The target here is an anti-sigma factor antagonist from an unclassified Marinomonas, and the sequence below may be just one domain of it. The binder is a nanobody.

The chemical problem is that the site is a patchwork. One part is a strand near the target's N-terminus, Ile2 to Asp8, whose backbone can pair with a binder strand. Beside it lies a helical stretch, Lys28 to Ser36, where small Ala29 and Ala33 sit among charged and polar neighbours. Val37 and Glu38 follow in a loop. A binder has to satisfy backbone, greasy spots and charges all at once.

Keep in mind that every structure and every binding effect below is computed, not measured, however plausible it looks. Numbering runs sequentially along each chain, so it won't match the usual antibody schemes.

Target: MIMQTQYDEKKHALVIQIEGRFDFSCHKAFKDAYSSVESNCKFELDMTKVTYVDSSALGMLLLLRDYAGGDQGEIVLSHCNDAVEKILRIANFDRLFSLH

Starting nanobody: QVQLVESGGGLVQAGGSLRLSCAASGRTFSINDMGWFRQAPGKEREFVAAINSEGNLLYYADSVKGRFTISRDNAKNTVYLQMNSLKPEDTAVYYCAATRTIPIRFYRPEEYDYWGQGTQVTVSS

Co-folded model of the target and the binder:
Amino acid sequence: MIMQTQYDEKKHALVIQIEGRFDFSCHKAFKDAYSSVESNCKFELDMTKVTYVDSSALGMLLLLRDYAGGDQGEIVLSHCNDAVEKILRIANFDRLFSLH
Amino acid sequence: QVQLVESGGGLVQAGGSLRLSCAASGRTFSINDMGWFRQAPGKEREFVAAINSEGNLLYYADSVKGRFTISRDNAKNTVYLQMNSLKPEDTAVYYCAATRTIPIRFYRPEEYDYWGQGTQVTVSS
């Protein structure tokens, strides 16, 4: 698992790119990534290279949402493959996150 | 107690590539987070890239996305910056930096405790 970020200070936005399995082994890296910027930043998770998600990944997304201010936060999950998107929609995460 | 020495800078044509190295000596390189910054004449030092101690969390400035790759080799106490598709605006002195503690904001120079001397990168059109 590799995690890359791009921070755009002018747009006040952080893009987090996750490669491979998004599971509990990512917990520290994911928390370090989103906590490296202010909680009122816009967050985009680029899921293009995500091959697998599990229940711990869903929990980590909820922790990001809590960091970003819950309903006040702006979080986009982009480029999810069909299997990942199906998991997210079954869990009703399309109500909590913007899926693109 | 951490000493950083950059190498690999030089003159290159636009579109070319360079690989910078930062050799670290002193205490436990493997626990430090590492970063690359750059400073063009008359400008403030700006963030380029950073990598955590495990090497699995990489940070990039938006301006270098897709062109630069940071990596580390903890066995050699070295961090690298592979710079591809170089542009004249990449011209700067590039500095390697390390923290004694885990920085909260990797993109801020004030989070880093140790700095190298810098290596000049010049990209001609």

In the starting model, CDR2 lies along the target's strand. Asn56 and Leu58 pair backbone to backbone with it, and Leu57 packs on Met3, Ala29, Asp32 and Ala33. From CDR3, Arg105 packs on Val37 and Tyr107 on Tyr7. This is the first parent sequence. Each mutant is compared with the parent of the moment, and replaces it only if predicted to bind better.

The first mutant combines Leu58Ile and Tyr59Gly in CDR2 with Ile104Asn in CDR3. Computed against the parent sequence, the set is negative for binding, so the parent stays. Ile58 keeps the backbone pairing with Met3 and Thr5 but loses Leu58's packing on Ile2 and Gln4. Gly59 has only slight contact with Thr5, where Tyr59 packed. Residue 104 grazes Ser35 and Ser36 either way. Lost side-chain packing in CDR2 is a likely reason, though the three mutations can't be separated.

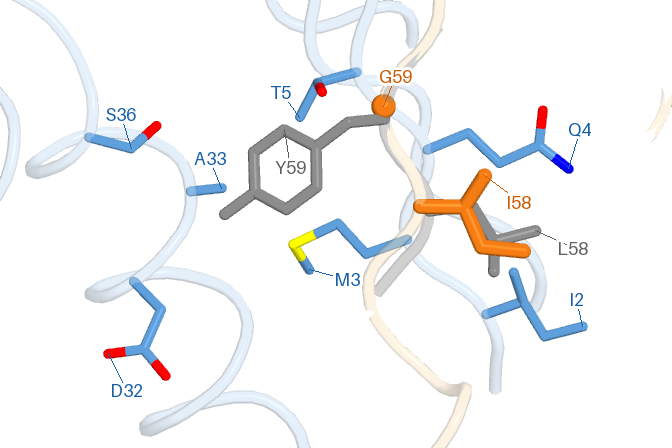
Close-up of Leu58Ile and Tyr59Gly near target Ile2, Met3, Gln4, Thr5, Asp32, Ala33 and Ser36, with the old side chains gray, the new ones orange and the target's residues blue. In every panel, a dashed line is a polar contact in that particular model; only those that persist from model to model count as bonds in the text.

Next is Tyr107Met, a single mutation in CDR3. By the model's reckoning, this mutant is a weaker binder than the parent sequence, which is kept. Met107 still packs on the target's Tyr7, as Tyr107 did, but the neighbouring framework residue Tyr60 loses its backbone pairing with Tyr7. Met has neither an aromatic ring nor a hydroxyl, which may be why it is a poor stand-in.

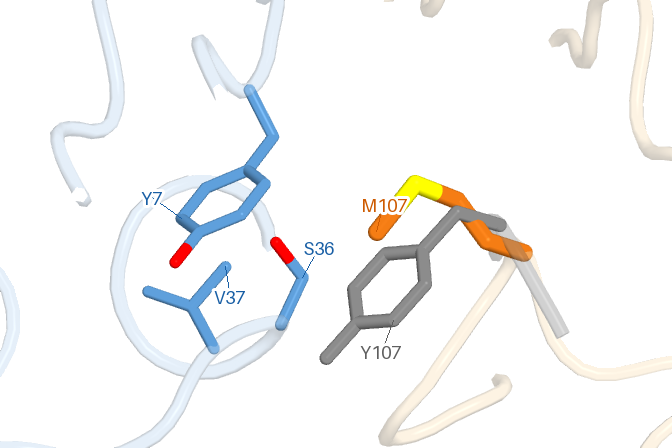
Close-up of Tyr107Met near target Tyr7, Ser36 and Val37.

Now Leu57Ala in CDR2 together with Tyr107Arg in CDR3. Predicted binding worsens badly, and the parent stays. Leu57 had packed on Met3, Ala29, Asp32 and Ala33, and Tyr107 on Tyr7. For the mutant, the model can't settle on a placement, so there are no new contacts to read. Ala is much smaller than Leu and would fill less of that space, but the pair can't be split.

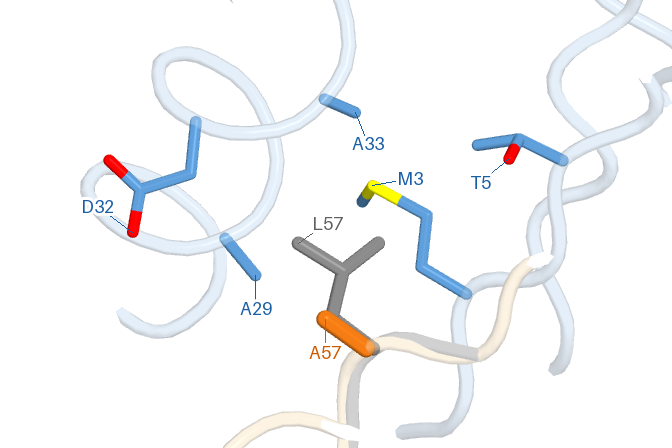
Close-up of Leu57Ala, laid onto the earlier design's pose, near target Met3, Thr5, Ala29, Asp32 and Ala33.

The next mutant carries Phe29Ser in CDR1 and Arg108Lys in CDR3. Following these mutations, predicted binding to the target is enhanced, and both are carried forward. Residue 29 has no steady contact before or after. Arg108 only grazed Glu38, whereas Lys108 forms a salt bridge with the target's Glu9. Elsewhere, Tyr59 trades packing on Thr5 for a hydrogen bond to Ser36, Asp62 gains backbone pairing with Tyr7, Pro103 gains a backbone hydrogen bond to Ser36, and Arg105 stops packing on Val37. The new salt bridge may help, but neither mutation can claim the gain alone.

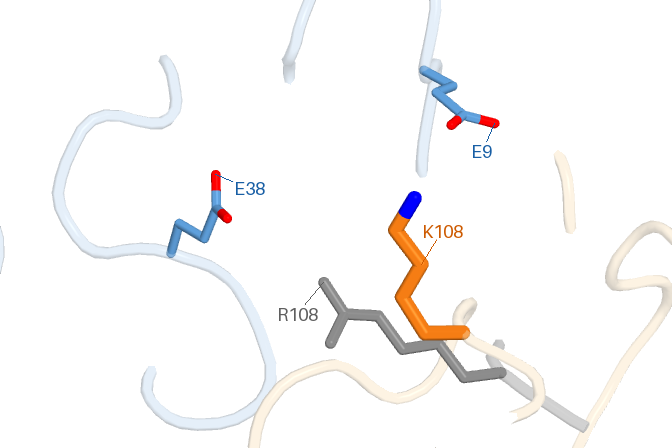
Close-up of Arg108Lys near target Glu9 and Glu38.

Phe106Arg, also in CDR3, comes alone. The binder bearing it is predicted to outperform the parent sequence, and the mutation is carried forward. That gives up a lot of contact: Phe106 packed on Tyr7, Leu14, Ser36 and Val37 and paired through its backbone with Ser36. Arg106 instead forms a salt bridge with the target's Asp32. Nearby, the side chains of Tyr59 and Arg105 now hydrogen-bond to the backbones of Asp32 and Ser35. Opposite charges meeting at Asp32 is the plainest explanation.

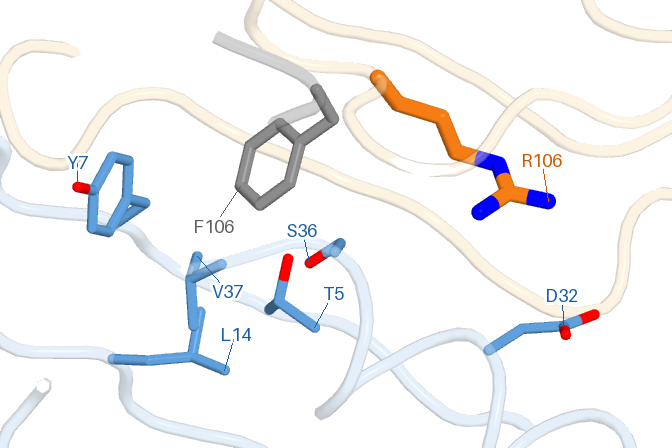
Close-up of Phe106Arg near target Thr5, Tyr7, Leu14, Asp32, Ser36 and Val37.

Next come Leu57Trp, Leu58Gln and Tyr107Ile. Computed against the new parent sequence, the trio is strongly negative for binding, and none is kept. In the parent, Leu57 packs on Met3, Ala29, Asp32 and Ala33, and Leu58 packs on Gln4 while pairing with Met3 and Thr5. Tyr107 now does more than at the start, packing on Tyr7, Ser36 and Val37 and hydrogen-bonding to Thr5. The mutant's placement is unresolved. Trp may simply be too bulky where Leu57 sits, but three changes at once leave the cause open.

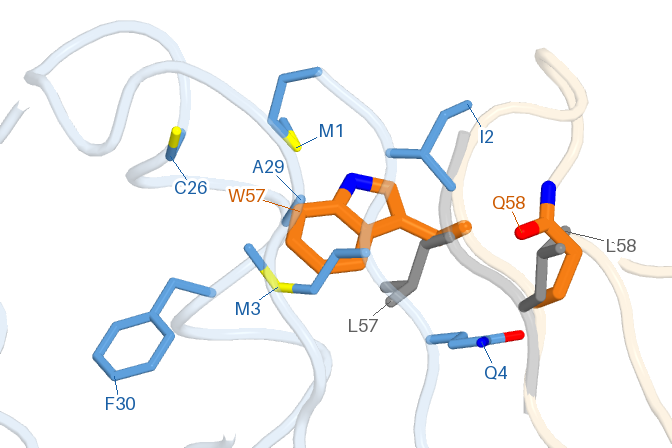
Close-up of Leu57Trp and Leu58Gln, laid onto the earlier design's pose, near target Met1, Ile2, Met3, Gln4, Cys26, Ala29 and Phe30.

Another triple: Leu58Met, Arg105Tyr and Tyr107Lys. By the model's reckoning, this mutant is a far weaker binder than the parent sequence, which stays. At stake are Leu58's strand pairing and packing, Arg105's hydrogen bond to the Ser35 backbone and packing on Val37, and Tyr107's contacts with Thr5, Tyr7, Ser36 and Val37. Again no dependable placement emerges. Lys107 lacks the aromatic ring, a plausible part of the trouble, though not one this mutant isolates.

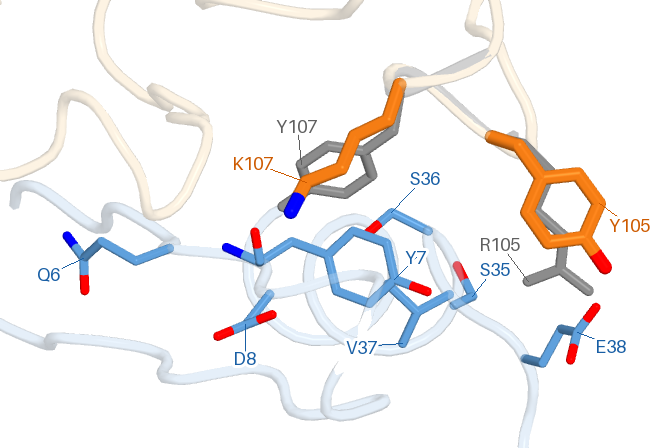
Close-up of Arg105Tyr and Tyr107Lys, laid onto the earlier design's pose, near target Gln6, Tyr7, Asp8, Ser35, Ser36, Val37 and Glu38.

Asn32Asp in CDR1 is paired with Ile102Ser in CDR3. Predicted binding improves with the two together, and both are carried forward. Residue 32 of the binder has no steady contact in either version. Residue 102 goes from grazing the target's Lys28 to grazing Lys28 and Asp32. Those contacts are too slight to explain the gain.

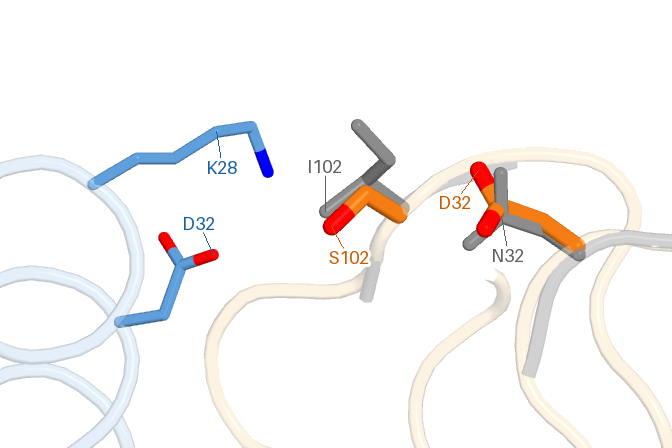
Close-up of Ile102Ser and Asn32Asp near target Lys28 and Asp32.

Back in CDR2, Leu58Asp comes with Tyr59Met. Following these mutations, predicted binding is greatly reduced, and the parent stays. Asp58 keeps the pairing with Met3 and Thr5, still packs on Gln4, and even adds a backbone hydrogen bond to Thr5. Met59 packs on Tyr7, losing Tyr59's packing on Thr5 and Ser36 and its bond to the Asp32 backbone. Leu57, Arg105 and Tyr107 each lose a contact too. A charged side chain is a poor substitute for greasy Leu58, which may contribute, but intact strand pairing clearly isn't enough here.

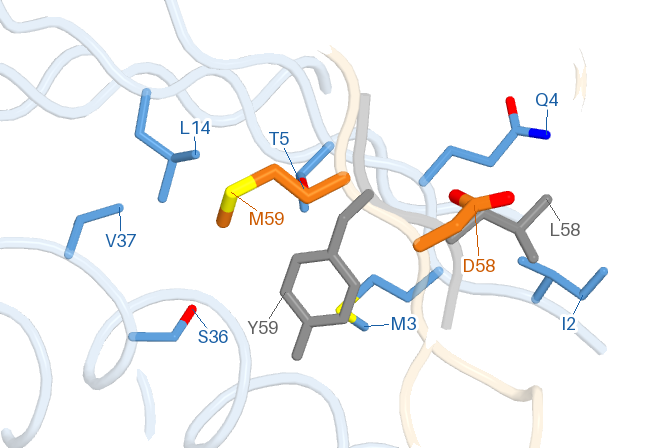
Close-up of Tyr59Met and Leu58Asp near target Ile2, Met3, Gln4, Thr5, Leu14, Ser36 and Val37.

Two CDR3 mutations follow, Ser102Thr and Arg105Tyr. The binder bearing both is predicted to underperform the parent sequence, so neither is kept. Thr102 loses the slight contact with Lys28 and Asp32. Arg105 had hydrogen bonds to the Ser35 backbone and to Tyr67, and Tyr105 swaps them for packing on Ser36 and Val37. The lost polar contacts of Arg105 are a reasonable suspect.

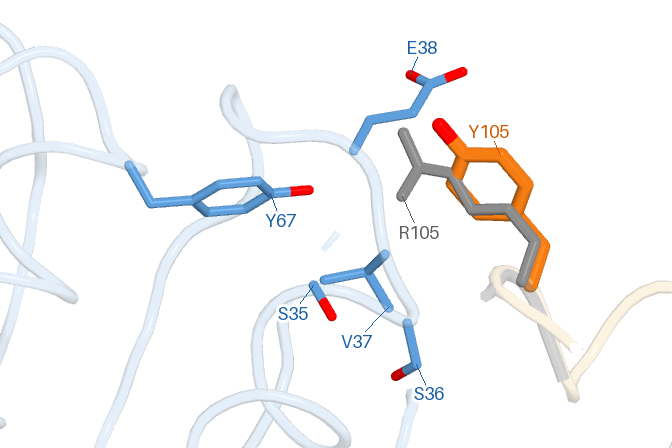
Close-up of Arg105Tyr near target Ser35, Ser36, Val37, Glu38 and Tyr67.

Lys108Arg is tested alone. Computed against the parent sequence, it is about flat for binding, and the parent keeps Lys108. By this stage Lys108 only grazes Glu9, while Arg108 forms a salt bridge with Glu38. Both side chains are positive and both neighbours acidic, so it makes sense that the swap costs little.

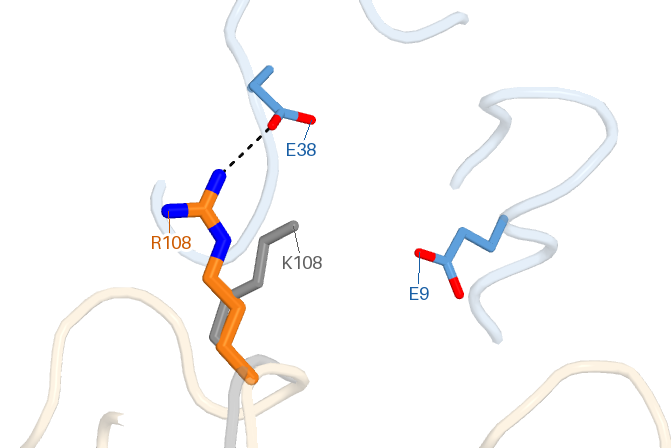
Close-up of Lys108Arg near target Glu9 and Glu38.

Next, Ser30Asp in CDR1 joins Arg106Phe and Tyr107Arg in CDR3. By the model's reckoning, this mutant is a far weaker binder than the parent sequence, which stays. Residue 30 has no steady contact either way. Phe106 packs on Ser36, but the salt bridge to Asp32 is gone. Arg107 keeps only the packing on Tyr7, and Tyr60 and Asp62 lose their backbone pairing with Tyr7. Losing the positive charge opposite Asp32 probably hurts, alongside whatever Tyr107Arg costs.

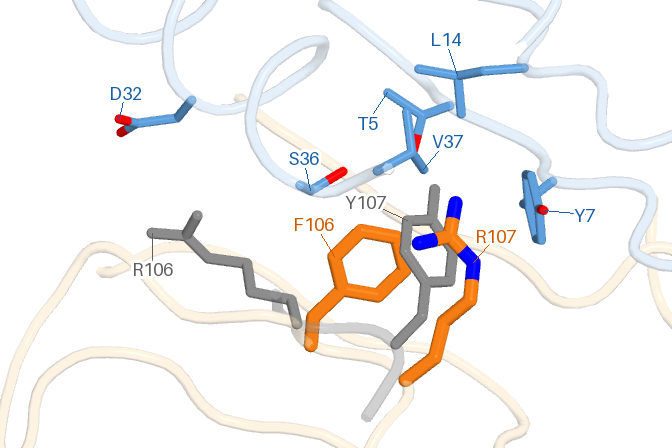
Close-up of Tyr107Arg and Arg106Phe near target Thr5, Tyr7, Leu14, Asp32, Ser36 and Val37.

Tyr59Ser, Ile104Ser and Arg105Glu are made together. Predicted binding worsens with this set, and the parent stays. Ser59 hydrogen-bonds to Thr5 but loses the packing on Thr5 and Ser36, while Ser104 grazes the same two serines as Ile104. Glu105 gives up Arg105's bonds and sits close to the target's Glu38. Arg106 also loses its salt bridge with Asp32, despite new contacts from Asp62 and Lys65. Like charges at Glu105 and Glu38 should repel, a likely part of the loss.

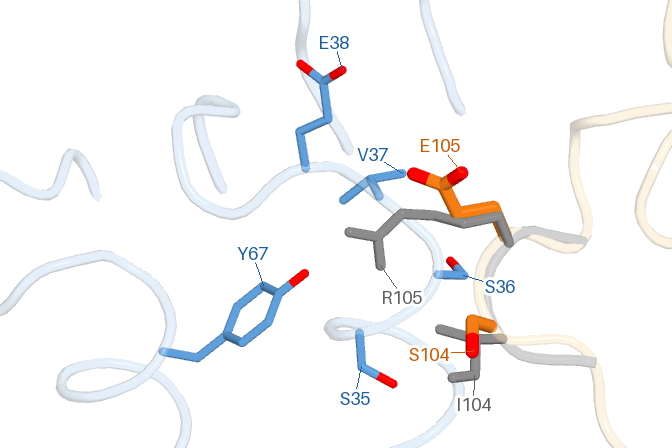
Close-up of Arg105Glu and Ile104Ser near target Ser35, Ser36, Val37, Glu38 and Tyr67.

In CDR2 again, the pair is Asn56Trp and Leu58His. Following these mutations, predicted binding is greatly reduced, and the parent stays. Both residues pair through their backbones with the target's strand, Asn56 with Met3 and Leu58 with Met3 and Thr5. The model gives no reliable placement for the mutant. Bulky Trp may crowd this close pairing, but the contacts can't confirm that.

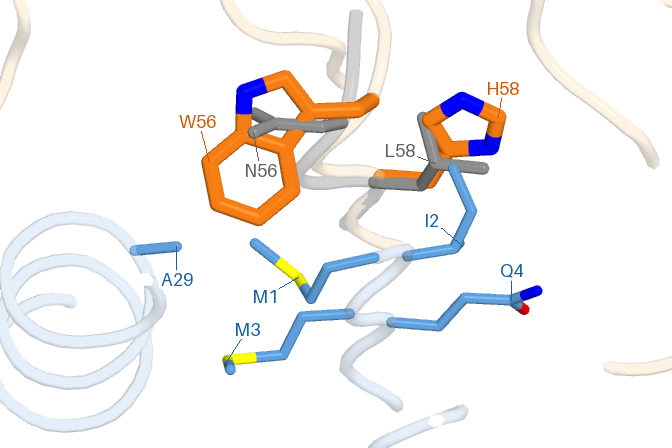
Close-up of Asn56Trp and Leu58His, laid onto the earlier design's pose, near target Met1, Ile2, Met3, Gln4 and Ala29.

Thr99Ser now accompanies Arg106Phe and Tyr107Arg, all in CDR3. The binder bearing them is predicted to fall well short of the parent sequence, which stays. Residue 99 makes no steady contact in either form. Phe106 loses the Asp32 salt bridge and packs on Ser36. Arg107 packs on Tyr7 and gains a salt bridge with Glu9, while Tyr60 and Asp62 lose their pairing with Tyr7. The new charge pair at Glu9 apparently doesn't make up for what is lost.

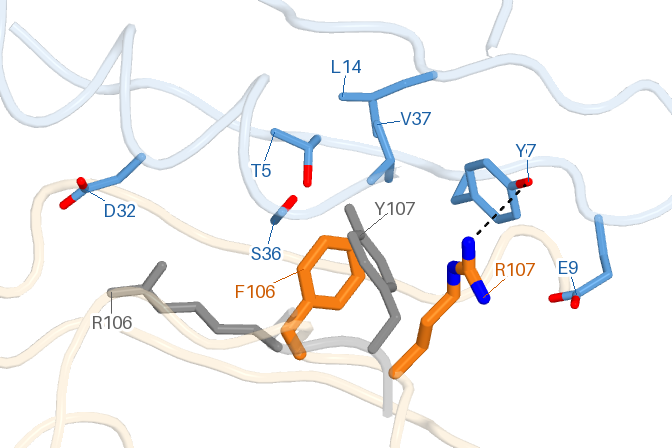
Close-up of Tyr107Arg and Arg106Phe near target Thr5, Tyr7, Glu9, Leu14, Asp32, Ser36 and Val37.

The next mutant puts in two acids, Leu57Glu and Tyr107Asp. Computed against the parent sequence, they are strongly negative for binding, and neither is kept. Leu57's packing on Met3, Ala29, Asp32 and Ala33 is at risk, as are Tyr107's contacts with Thr5, Tyr7, Ser36 and Val37, and the mutant has no trustworthy placement. A negative charge at 57 would sit near the target's Asp32, so repulsion is a fair guess.

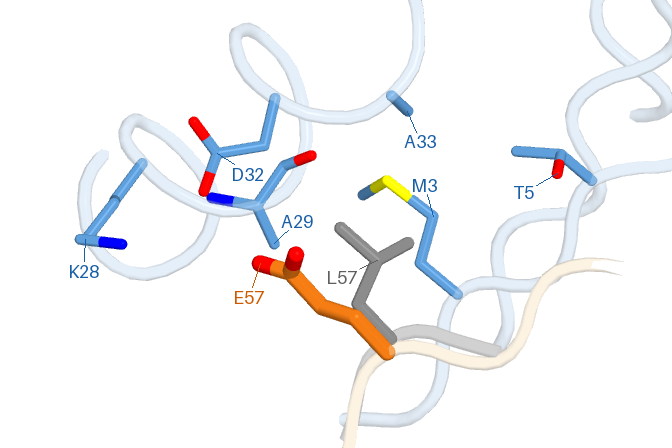
Close-up of Leu57Glu, laid onto the earlier design's pose, near target Met3, Thr5, Lys28, Ala29, Asp32 and Ala33.

Arg105Tyr returns, this time with Tyr107Leu. By the model's reckoning, this mutant is a weaker binder than the parent sequence, which stays. Tyr105 again packs on Ser36 and Val37 in place of Arg105's hydrogen bonds. Leu107 packs on Tyr7 but loses Thr5, Ser36 and Val37, and Arg106 loses its salt bridge with Asp32. Fewer polar contacts fit the result, with the blame shared between the two mutations.

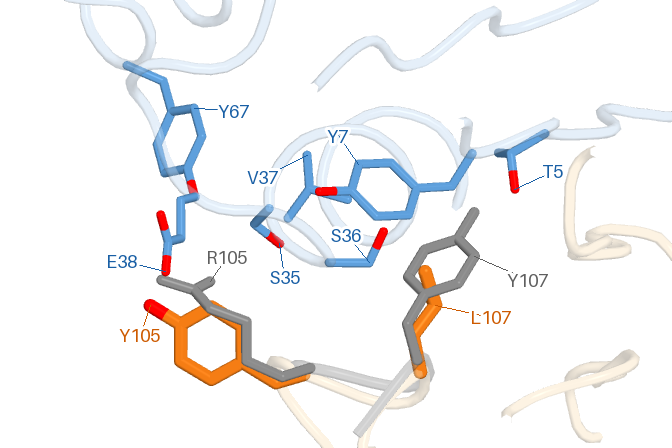
Close-up of Tyr107Leu and Arg105Tyr near target Thr5, Tyr7, Ser35, Ser36, Val37, Glu38 and Tyr67.

Tyr107Ile now stands alone. Predicted binding worsens sharply, and the parent stays. Ile107 has no steady contact with the target, so the bond to Thr5 and the packing on Tyr7, Ser36 and Val37 all vanish. Tyr60 and Asp62 lose their backbone pairing with Tyr7 as well. Ile has neither Tyr's ring nor its hydroxyl, and here no other mutation shares the blame.

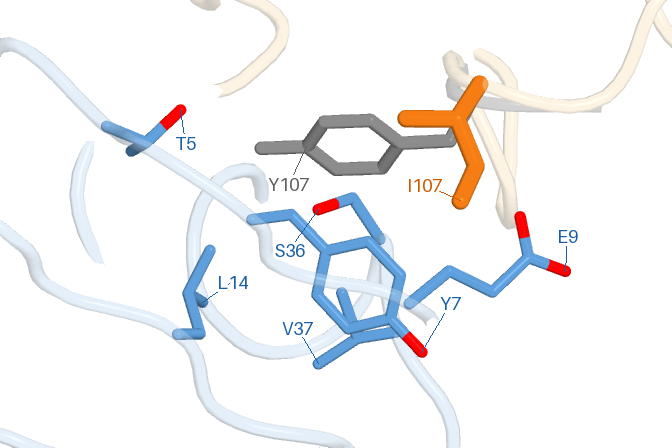
Close-up of Tyr107Ile near target Thr5, Tyr7, Glu9, Leu14, Ser36 and Val37.

Tyr59Phe in CDR2 is combined with Thr99Ser and Arg100Gly in CDR3. Following these mutations, predicted binding is enhanced, and all three are carried forward. Phe59 keeps the packing on Thr5 and Ser36 but loses Tyr59's hydrogen bond to the Asp32 backbone. Residues 99 and 100 have no steady contact before or after. The contacts don't explain the gain, though they do suggest the hydroxyl at 59 is dispensable.

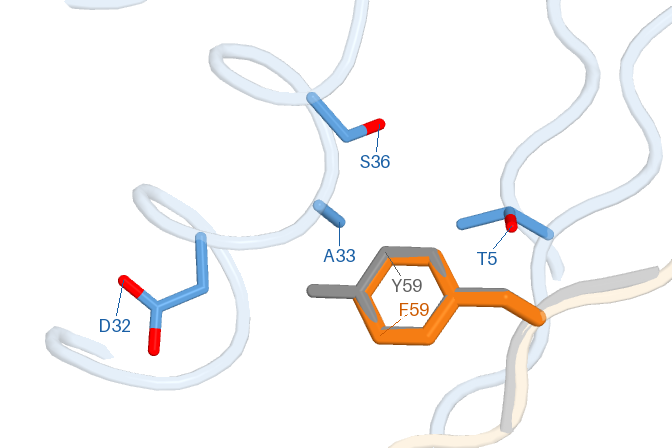
Close-up of Tyr59Phe near target Thr5, Asp32, Ala33 and Ser36.

That last mutant is the best overall, predicted to bind far better than the starting nanobody. It carries Phe29Ser, Asn32Asp, Tyr59Phe, Thr99Ser, Arg100Gly, Ile102Ser, Phe106Arg and Arg108Lys.

Final nanobody: QVQLVESGGGLVQAGGSLRLSCAASGRTSSIDDMGWFRQAPGKEREFVAAINSEGNLLFYADSVKGRFTISRDNAKNTVYLQMNSLKPEDTAVYYCAASGTSPIRRYKPEEYDYWGQGTQVTVSS

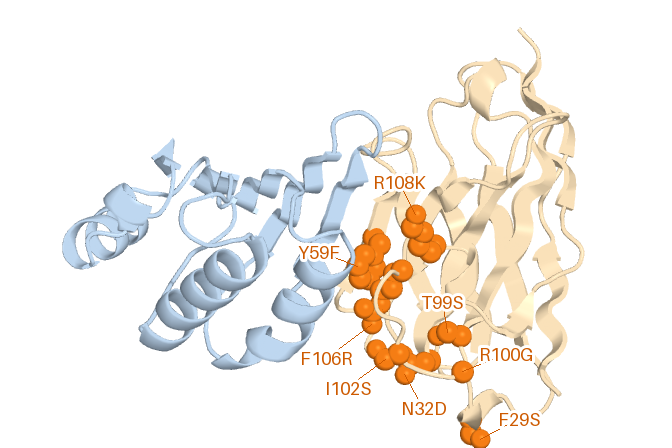
The whole final complex, with the target pale blue, the binder pale orange and the side chains that differ from the start shown as orange spheres.

So what does this target want from a binder? The predictions favor a CDR2 that pairs with the strand through Asn56 and Leu58, with Tyr60 and Asp62 extending the pairing. They favor Leu at 57 and 58: every replacement sits in a weaker mutant, though always with company. Position 59 seems to want an aromatic ring, since Phe appears in a gain while Gly, Met and Ser appear in losses, again never alone.

In CDR3, Tyr107 has the firmest case, as Met and Ile each lower predicted binding on their own. Arg106, facing Asp32, is supported by a gain from a single mutation. Arg105 looks worth keeping for its hydrogen bonds to the Ser35 backbone and Tyr67, though it was never changed alone. At 108 a positive charge seems to suffice, as Lys and Arg come out about equal.

What to avoid, on these predictions, is acid at 57 or 105, near Asp32 and Glu38, and anything non-aromatic at 107. The changes at 29, 32, 99, 100 and 102 came along with gains, but the contacts don't show why, so treat them as leads rather than rules.